Side-chain swaps in a minibinder against ribosome-binding factor A

The target is bacterial ribosome-binding factor A.

Target sequence: MPRRIERLNEQLKRELAIHIRGGLRDPRIQGVAVTAVRTTPDLNLARVLVRLEGTDAEKRQTLDGLDRAAPFLRRMLGRELRIRRVPELDFREDVSQQRADRIDELLSEVRPEGGWSEEEPDDDGLES

Starting minibinder: SDEAKYLRLQQLAVGLVASVETLEDAREARRELRAAIRELGMEENRQVQNLLEFFEETIDEFERALQ

Structure prediction before any mutation:
């Protein structure tokens, strides 16, 4: 039932984002955004990807707090979505933006203002 | 609106649960949520009553684990 799981993922993402986004207004849970939810086919586990801000230590502290809140969030979701069983929530950092930013930074360092094409044509043309 | 107040209380409750690490944190969390409910005039709202029940059960579990 892939469409049922995809619908569940979308519902979980929306509801979790709403409840957790309050952390942006509450200094105890700052800079948390839910970017994706992926639920296992047996509906036992939902991996919740979150974008985090801060140092590595601050990010771990935030993830620990989300793990503490997971049972509370599951109970709220069960009531709100009227589903028989809410998957266990497994919060993980979404590092996809950090990887994209790192790639962009790398390309800037390797492609100076002179650019690749300027060097290649110069060498290829045997001129200067 | 009651919907906006309820959402704000849900978000506060999530943040409070996430921050409980000690018995003192647990006492403060209960006090803060109840104070916010009172401040917003939501003591008799059915959804808020359910929220408080879930919240206090979660805090009870933390307190038992810390003892």
């Amino acid at each position: 039932m892939p469409r049922r799981i995809e619908r569940l993922n979308e519902q979980l993402k929306r509801e979790l984002a709403i409840h957790i986004r309050g952390g942006l207004r509450d200094p105890r849970i700052q800079g948390v955004a839910v970017t994706a939810v992926r639920t296992t086919p047996d509906l036992n586990l939902a991996r919740v990807l979150v974008r985090l801000e801060g140092t590595d230590a601050e990010k771990r502290q935030t993830l620990d707090g989300l793990d503490r809140a997971a049972p509370f969030l599951r109970r709220m979701l069960g009531r709100e979505l009227r589903i028989r069983r809410v998957p266990e929530l497994d919060f993980r950092e979404d590092v996809s933006q950090q990887r994209a930013d790192r790639i962009d930074e790398l390309l800037s360092e390797v492609r100076p203002e002179g650019g690749w094409s300027e060097e290649e044509p110069d060498d290829d043309g045997l001129e200067s | 609106s009651d919907e906006a107040k309820y959402l704000r209380l849900q978000q506060l409750a999530v943040g409070l649960v996430a921050s409980v690490e000690t018995l003192e944190d647990a006492r403060e969390a209960r006090r803060e949520l109840r104070a916010a409910i009172r401040e917003l005039g939501m003591e008799e709202n059915r959804q808020v009553q359910n929220l408080l029940e879930f919240f206090e059960e979660t805090i009870d579990e933390f307190e038992r684990a810390l003892q």

All structures and outcomes here come from computational predictions of the binding interface, and none is measured.

The first candidate makes two swaps in the binder's third helix, F54I and E57I, and its predicted affinity increases. Ile54 keeps the contacts Phe54 has with target Phe72, Arg75 and Arg79, and adds Met76. Ile57 rests against Arg75 in place of a salt bridge, while binder Glu53 gains a salt bridge to Arg79. Aliphatic side chains may suit the methionine and the arginines' hydrocarbon stems, though neither swap can be credited alone. This becomes the incumbent, the design that further swaps build on and are compared with.

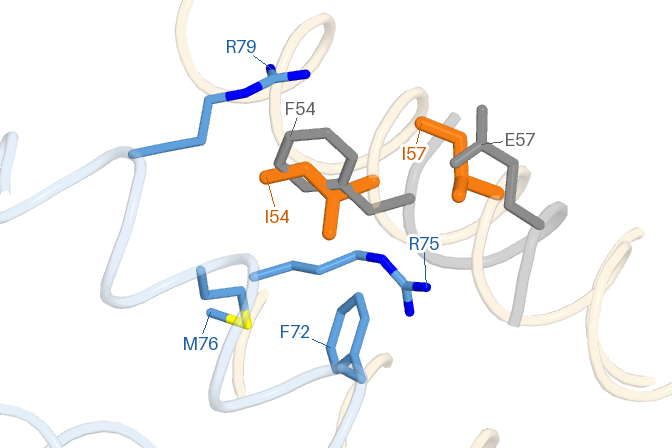
F54I and E57I beside target Phe72, Arg75, Met76 and Arg79, with old side chains in gray, new ones in orange and target residues in blue. Throughout, dashed lines are the polar contacts of just the one model drawn; only those that persist from model to model count as bonds in the text.

Bearing L16V in helix 1 and E32D in helix 2, the binder is predicted to bind with about unchanged strength. Neither leucine nor valine at position 16 touches the target consistently. The shorter Asp32 gives up Glu32's salt bridge to target Arg25, and binder Gln10 loses a hydrogen bond to target His19. Both links appear dispensable, and the incumbent stays.

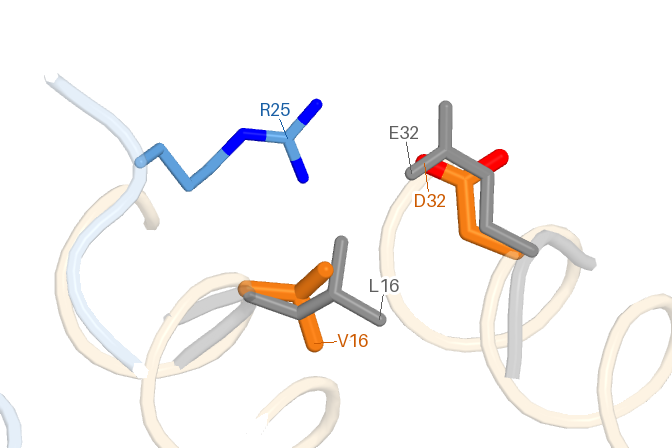
E32D and L16V, with target Arg25.

Against the incumbent, the candidate with L7Y and V17D, both in helix 1, loses heavily on predicted affinity. It cannot be placed reliably on the target, so only the old contacts offer clues. Binder Leu7 just grazes target Ile18, whereas Val17 sits against target Ala69 and Phe72. Burying a charged aspartate on that nonpolar patch is a likely cost, though the bulkier tyrosine may contribute.

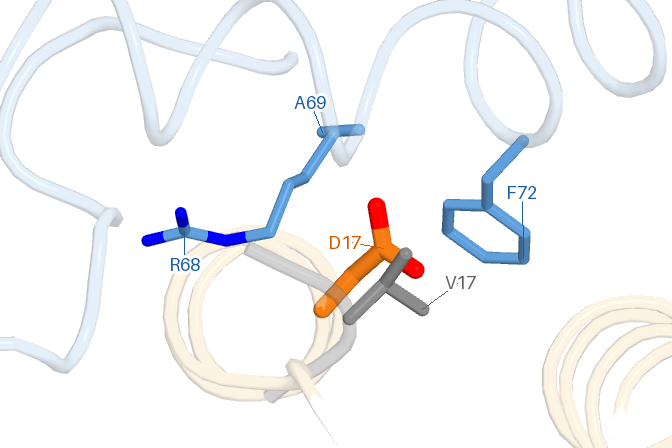
V17D laid onto the incumbent's pose, with target Arg68, Ala69 and Phe72.

In terms of predicted binding, Q49K leaves the binder on par with the incumbent. Position 49 is in helix 3, but neither glutamine nor lysine there makes lasting contact with the target, which probably explains why the added charge matters little. The swap is not kept.

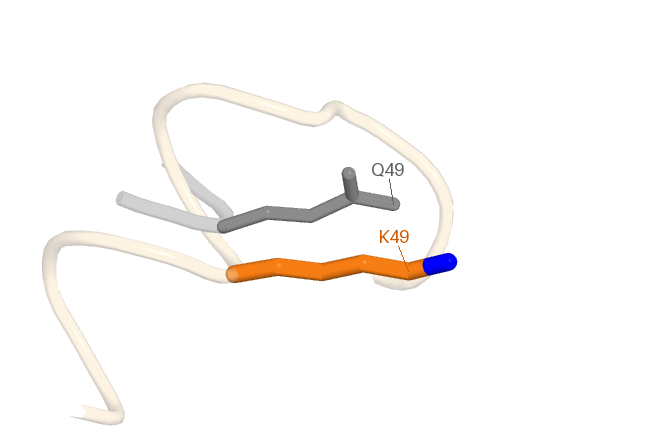
Q49K, with no target residue near enough to draw.

Next is the binder carrying A18T and E21D, which is predicted to underperform the incumbent by a wide margin. Near the end of helix 1, Ala18 lies against target Gly65 and hydrogen-bonds through its backbone to target Arg68. Thr18 keeps both contacts and also reaches target Leu24. In the following loop, Asp21 retains Glu21's salt bridge to Arg68 but no longer lies along that residue. A branched threonine may crowd a close fit, or the shorter acid may sacrifice useful packing.

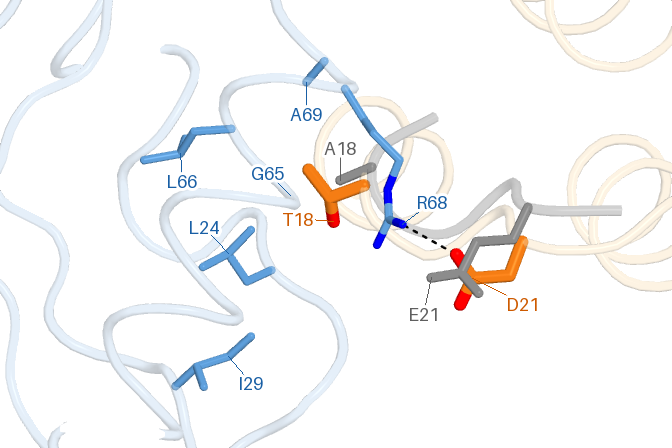
A18T and E21D, with target Leu24, Ile29, Gly65, Leu66, Arg68 and Ala69.

The L16G and V17T candidate is expected to engage the target far less strongly than the incumbent does. Binder position 16 still has no stable contact, but glycine tends to destabilize a helix. Thr17 resembles valine in shape, yet it brings a hydroxyl to a nonpolar patch, keeping target Phe72 and losing Ala69. A looser helix 1, poorer packing or both could be responsible.

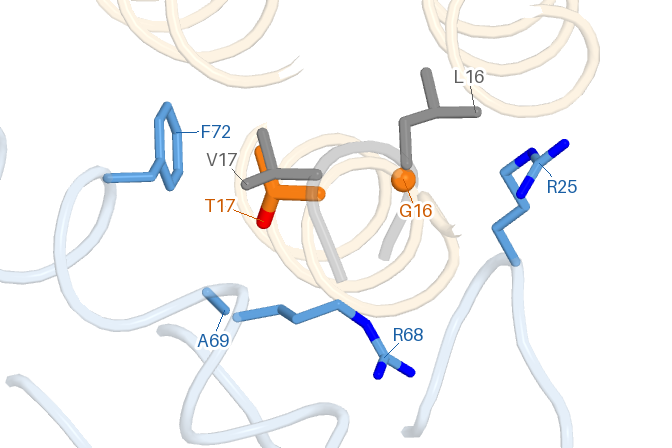
V17T and L16G, with target Arg25, Arg68, Ala69 and Phe72.

With Q11R and A18I in helix 1, predicted affinity decreases. Binder Gln11 hydrogen-bonds to the backbone of target Ile18 and Arg21, while Arg11 merely leans on target Gly22. Ile18 on the binder keeps alanine's contacts and adds target Ile29. Elsewhere, binder Ile57 leaves target Arg75, and new contacts include a salt bridge from binder Glu21 to target Arg28. The gains apparently fail to offset the lost contacts or the extra bulk.

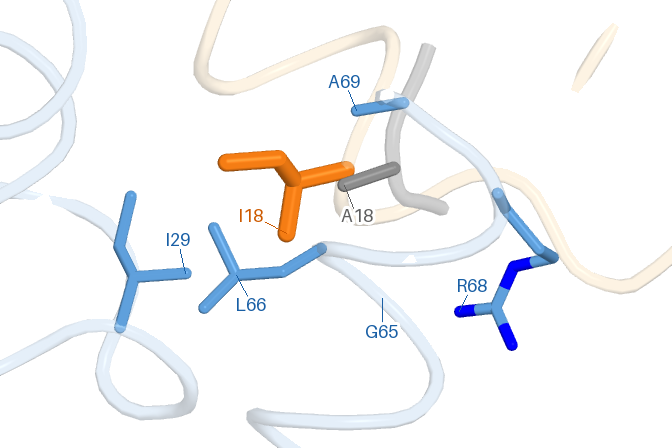
A18I among target Ile29, Gly65, Leu66, Arg68 and Ala69.

Bearing S19N at the end of helix 1, the binder has about the same computed binding strength. Ser19 only brushes target Arg28 and Arg68. Asn19 settles against Arg28, while the salt bridge between binder Glu53 and target Arg79 disappears. This position seems to tolerate another small polar residue, and the incumbent keeps its serine.

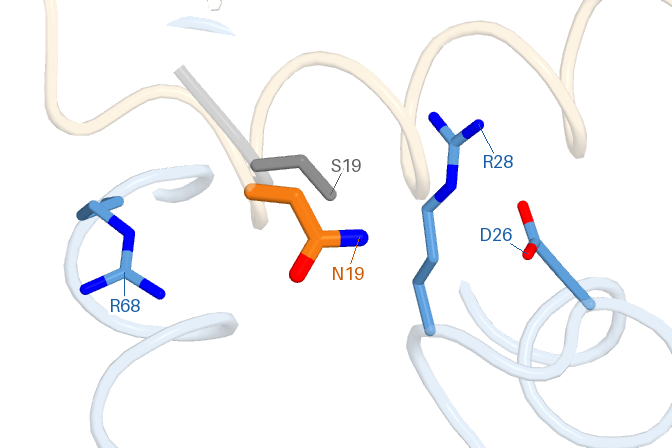
S19N near target Asp26, Arg28 and Arg68.

Against the incumbent, the Q11S and A18L candidate loses by a large margin on modelled affinity. Ser11 touches target Gly22 but lacks glutamine's hydrogen bonds to the target backbone, probably because it is too short. Leu18 reaches target Ile29, Leu66 and Ala69 at the expense of the Gly65 contact and the backbone bond to Arg68. Binder Glu21 and Ile57 also stop packing against target Arg68 and Arg75, respectively. Leucine may be wedging apart surfaces that alanine lets meet, though the serine could share the blame.

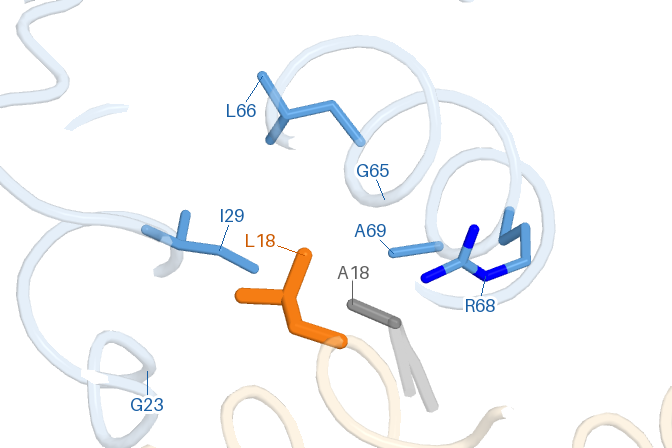
A18L with target Gly23, Ile29, Gly65, Leu66, Arg68 and Ala69.

In terms of predicted binding, E32R makes the binder superior to the incumbent. This helix 2 swap removes the salt bridge to target Arg25, and Arg32 finds no regular partner. The backbone of binder Val20 regains a hydrogen bond to target Arg68 seen in the starting design, while binder Gln10 loses its bond to target His19. The contacts do not clearly explain the gain, since the Asp32 candidate also drops the bridge and only ties. E32R is carried forward.

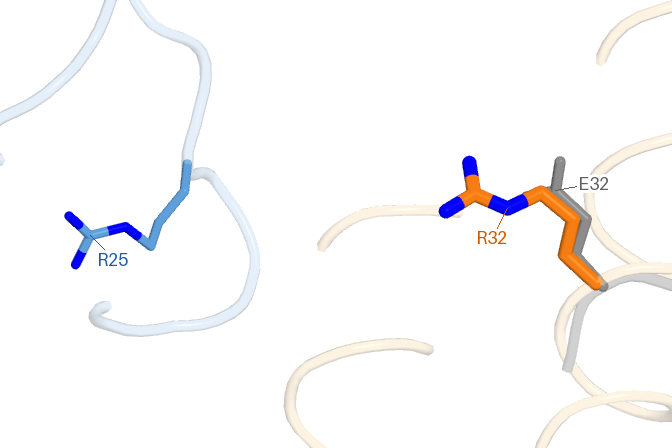
E32R, with target Arg25.

Now comes the binder carrying Q11R and F55Q, which falls far short of the new incumbent in predicted binding. Arg11 forfeits the hydrogen bond to the backbone of target Ile18 and ends up near the like charge of target Arg28. In helix 3, Gln55 loses the contact that Phe55 makes with target Phe72. The binder shifts, pulling its Gln10 off target Met76 and Glu80 and its Ala13 off Phe72, and new contacts around target Gly23 and Arg25 do not appear to compensate. Charge repulsion and lost aromatic packing are both plausible causes.

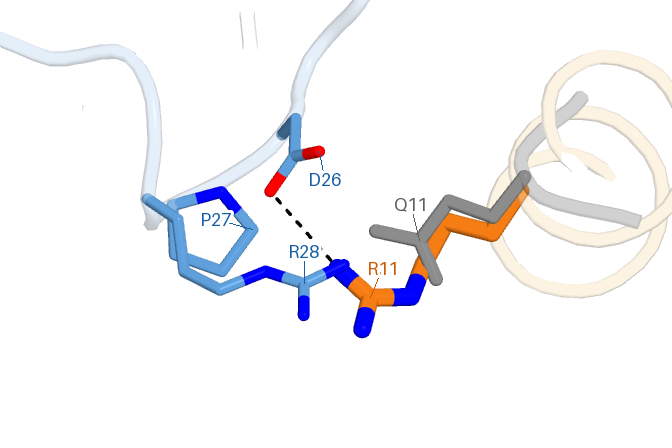
Q11R, with the old binder laid onto the new pose beside target Asp26, Pro27 and Arg28.

The Q10S and L51E candidate is predicted to engage the target much more weakly than the incumbent does, and no trustworthy binding arrangement emerges. In the incumbent, Gln10 in helix 1 touches target Met76 and hydrogen-bonds to Glu80, while Leu51 in helix 3 covers target Phe72 and Met76. Serine probably lacks the reach for the first job, and glutamate would put a charge into a hydrophobic cluster.

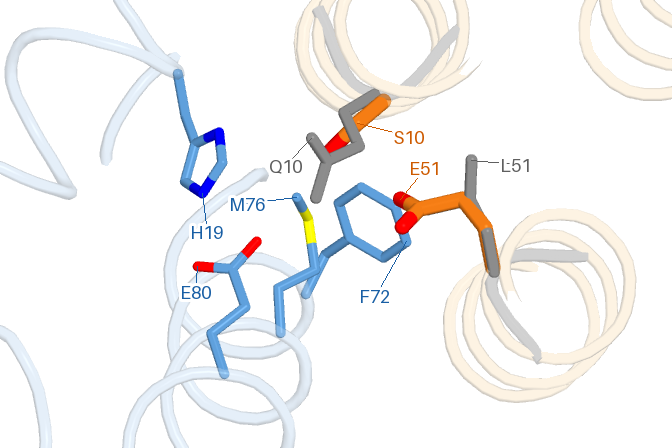
L51E and Q10S laid onto the incumbent's pose, with target His19, Phe72, Met76 and Glu80.

With S19F and F55Y, computed affinity decreases. Phe19 spreads over target Arg28, Ile29 and Gln61, and Tyr55 stays against target Phe72. Binder Gln10 recovers its hydrogen bond to target His19, but binder Val20 loses its backbone bond to target Arg68. The large ring may disturb the loop after helix 1, or the tyrosine hydroxyl may sit poorly in nonpolar surroundings. Touching more of the target does not guarantee a better design.

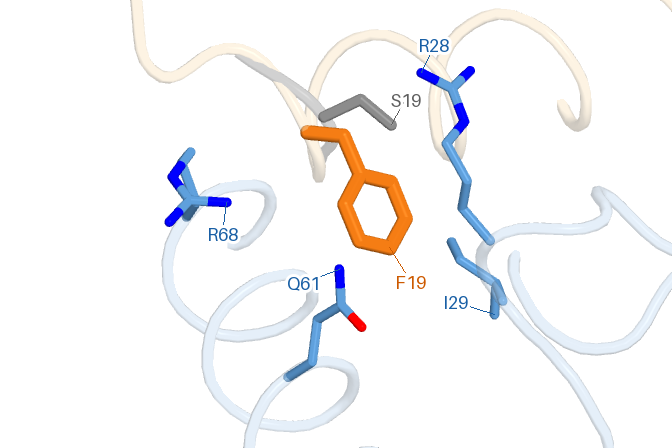
S19F with target Arg28, Ile29, Gln61 and Arg68.

Bearing A18N and F55I, the binder is expected to bind far less strongly. Its placement is too uncertain to read new contacts from. Asparagine adds bulk and polarity where binder Ala18 meets target Gly65, and isoleucine removes the ring that binder Phe55 sets against target Phe72. Either could spoil the fit.

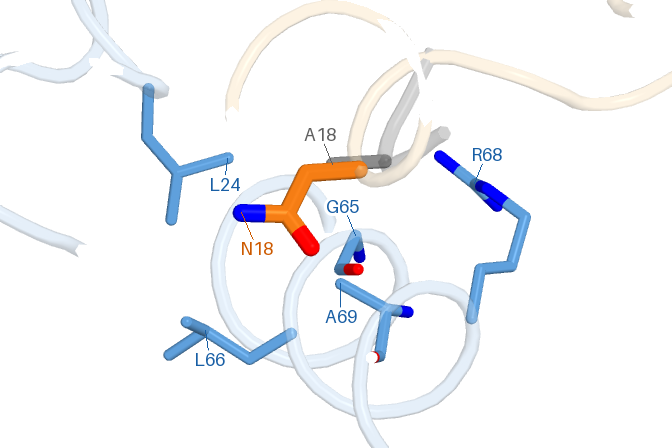
A18N laid onto the incumbent's pose, with target Leu24, Gly65, Leu66, Arg68 and Ala69.

Against the incumbent, the Y6F and F62H candidate wins on predicted affinity. Position 6 in helix 1 has no persistent target contact with either ring. In helix 3, His62 lies against target Arg68 as Phe62 does, and also hydrogen-bonds to its backbone. Binder Gln10 gains packing with target His19. Histidine's combination of a flat ring and polar nitrogens is a plausible explanation, although a contribution from Phe6 cannot be excluded. Both swaps join the incumbent.

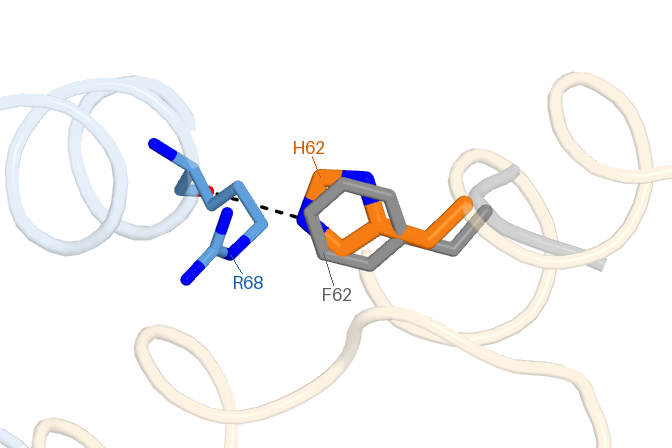
F62H beside target Arg68.

In terms of modelled binding, I54L puts the binder level with the incumbent. In helix 3, Leu54 keeps isoleucine's contacts with target Phe72, Arg75 and Met76 and adds Arg79. The site seems to accept either aliphatic shape, and Ile54 stays.

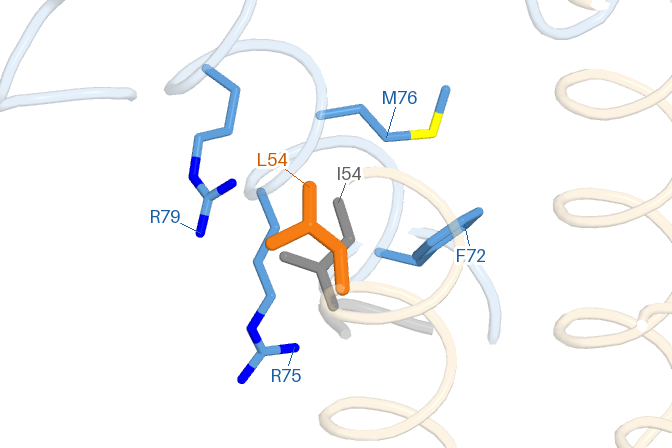
I54L with target Phe72, Arg75, Met76 and Arg79.

The best design overall carries Y6F, E32R, F54I, E57I and F62H. It is predicted to bind far better than the starting design, and its interface is modelled with confidence.

Final sequence: SDEAKFLRLQQLAVGLVASVETLEDAREARRRLRAAIRELGMEENRQVQNLLEIFEITIDEHERALQ

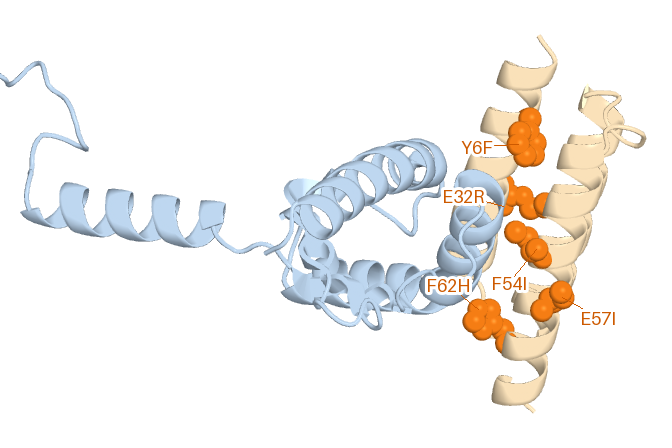
The final complex, with the target in pale blue, the binder in pale orange and the side chains that differ from the start as orange spheres.

The predictions favor a binder that covers target Phe72 and its neighbors Ala69, Leu73 and Met76 with nonpolar side chains: Ala13, Val14 and Val17 from helix 1, and Leu51, Phe55 and isoleucine or leucine at 54 from helix 3. Around that patch they favor polar groups with enough reach. Binder Gln10 bonds to target Glu80 and binder Gln11 to the backbone of target Ile18, while binder Thr58 and Glu61 hold target Arg75. Target Arg68 is a second hub, met by binder Glu21, His62 and the backbones of Ala18 and Val20. Arginine is preferred to glutamate at binder position 32, for unclear reasons.

The predictions argue against charged or polar replacements at binder positions 17, 51 and 55, anything larger than alanine at 18, and giving up the glutamines at 10 and 11. Glycine at 16, a bulky ring at 19 and a shorter acid at 21 are also suspect. Each of these warnings rests on paired swaps, so the best supported are the recurring ones: keep Gln11, Ala18 and Phe55 on the binder, and keep position 17 nonpolar.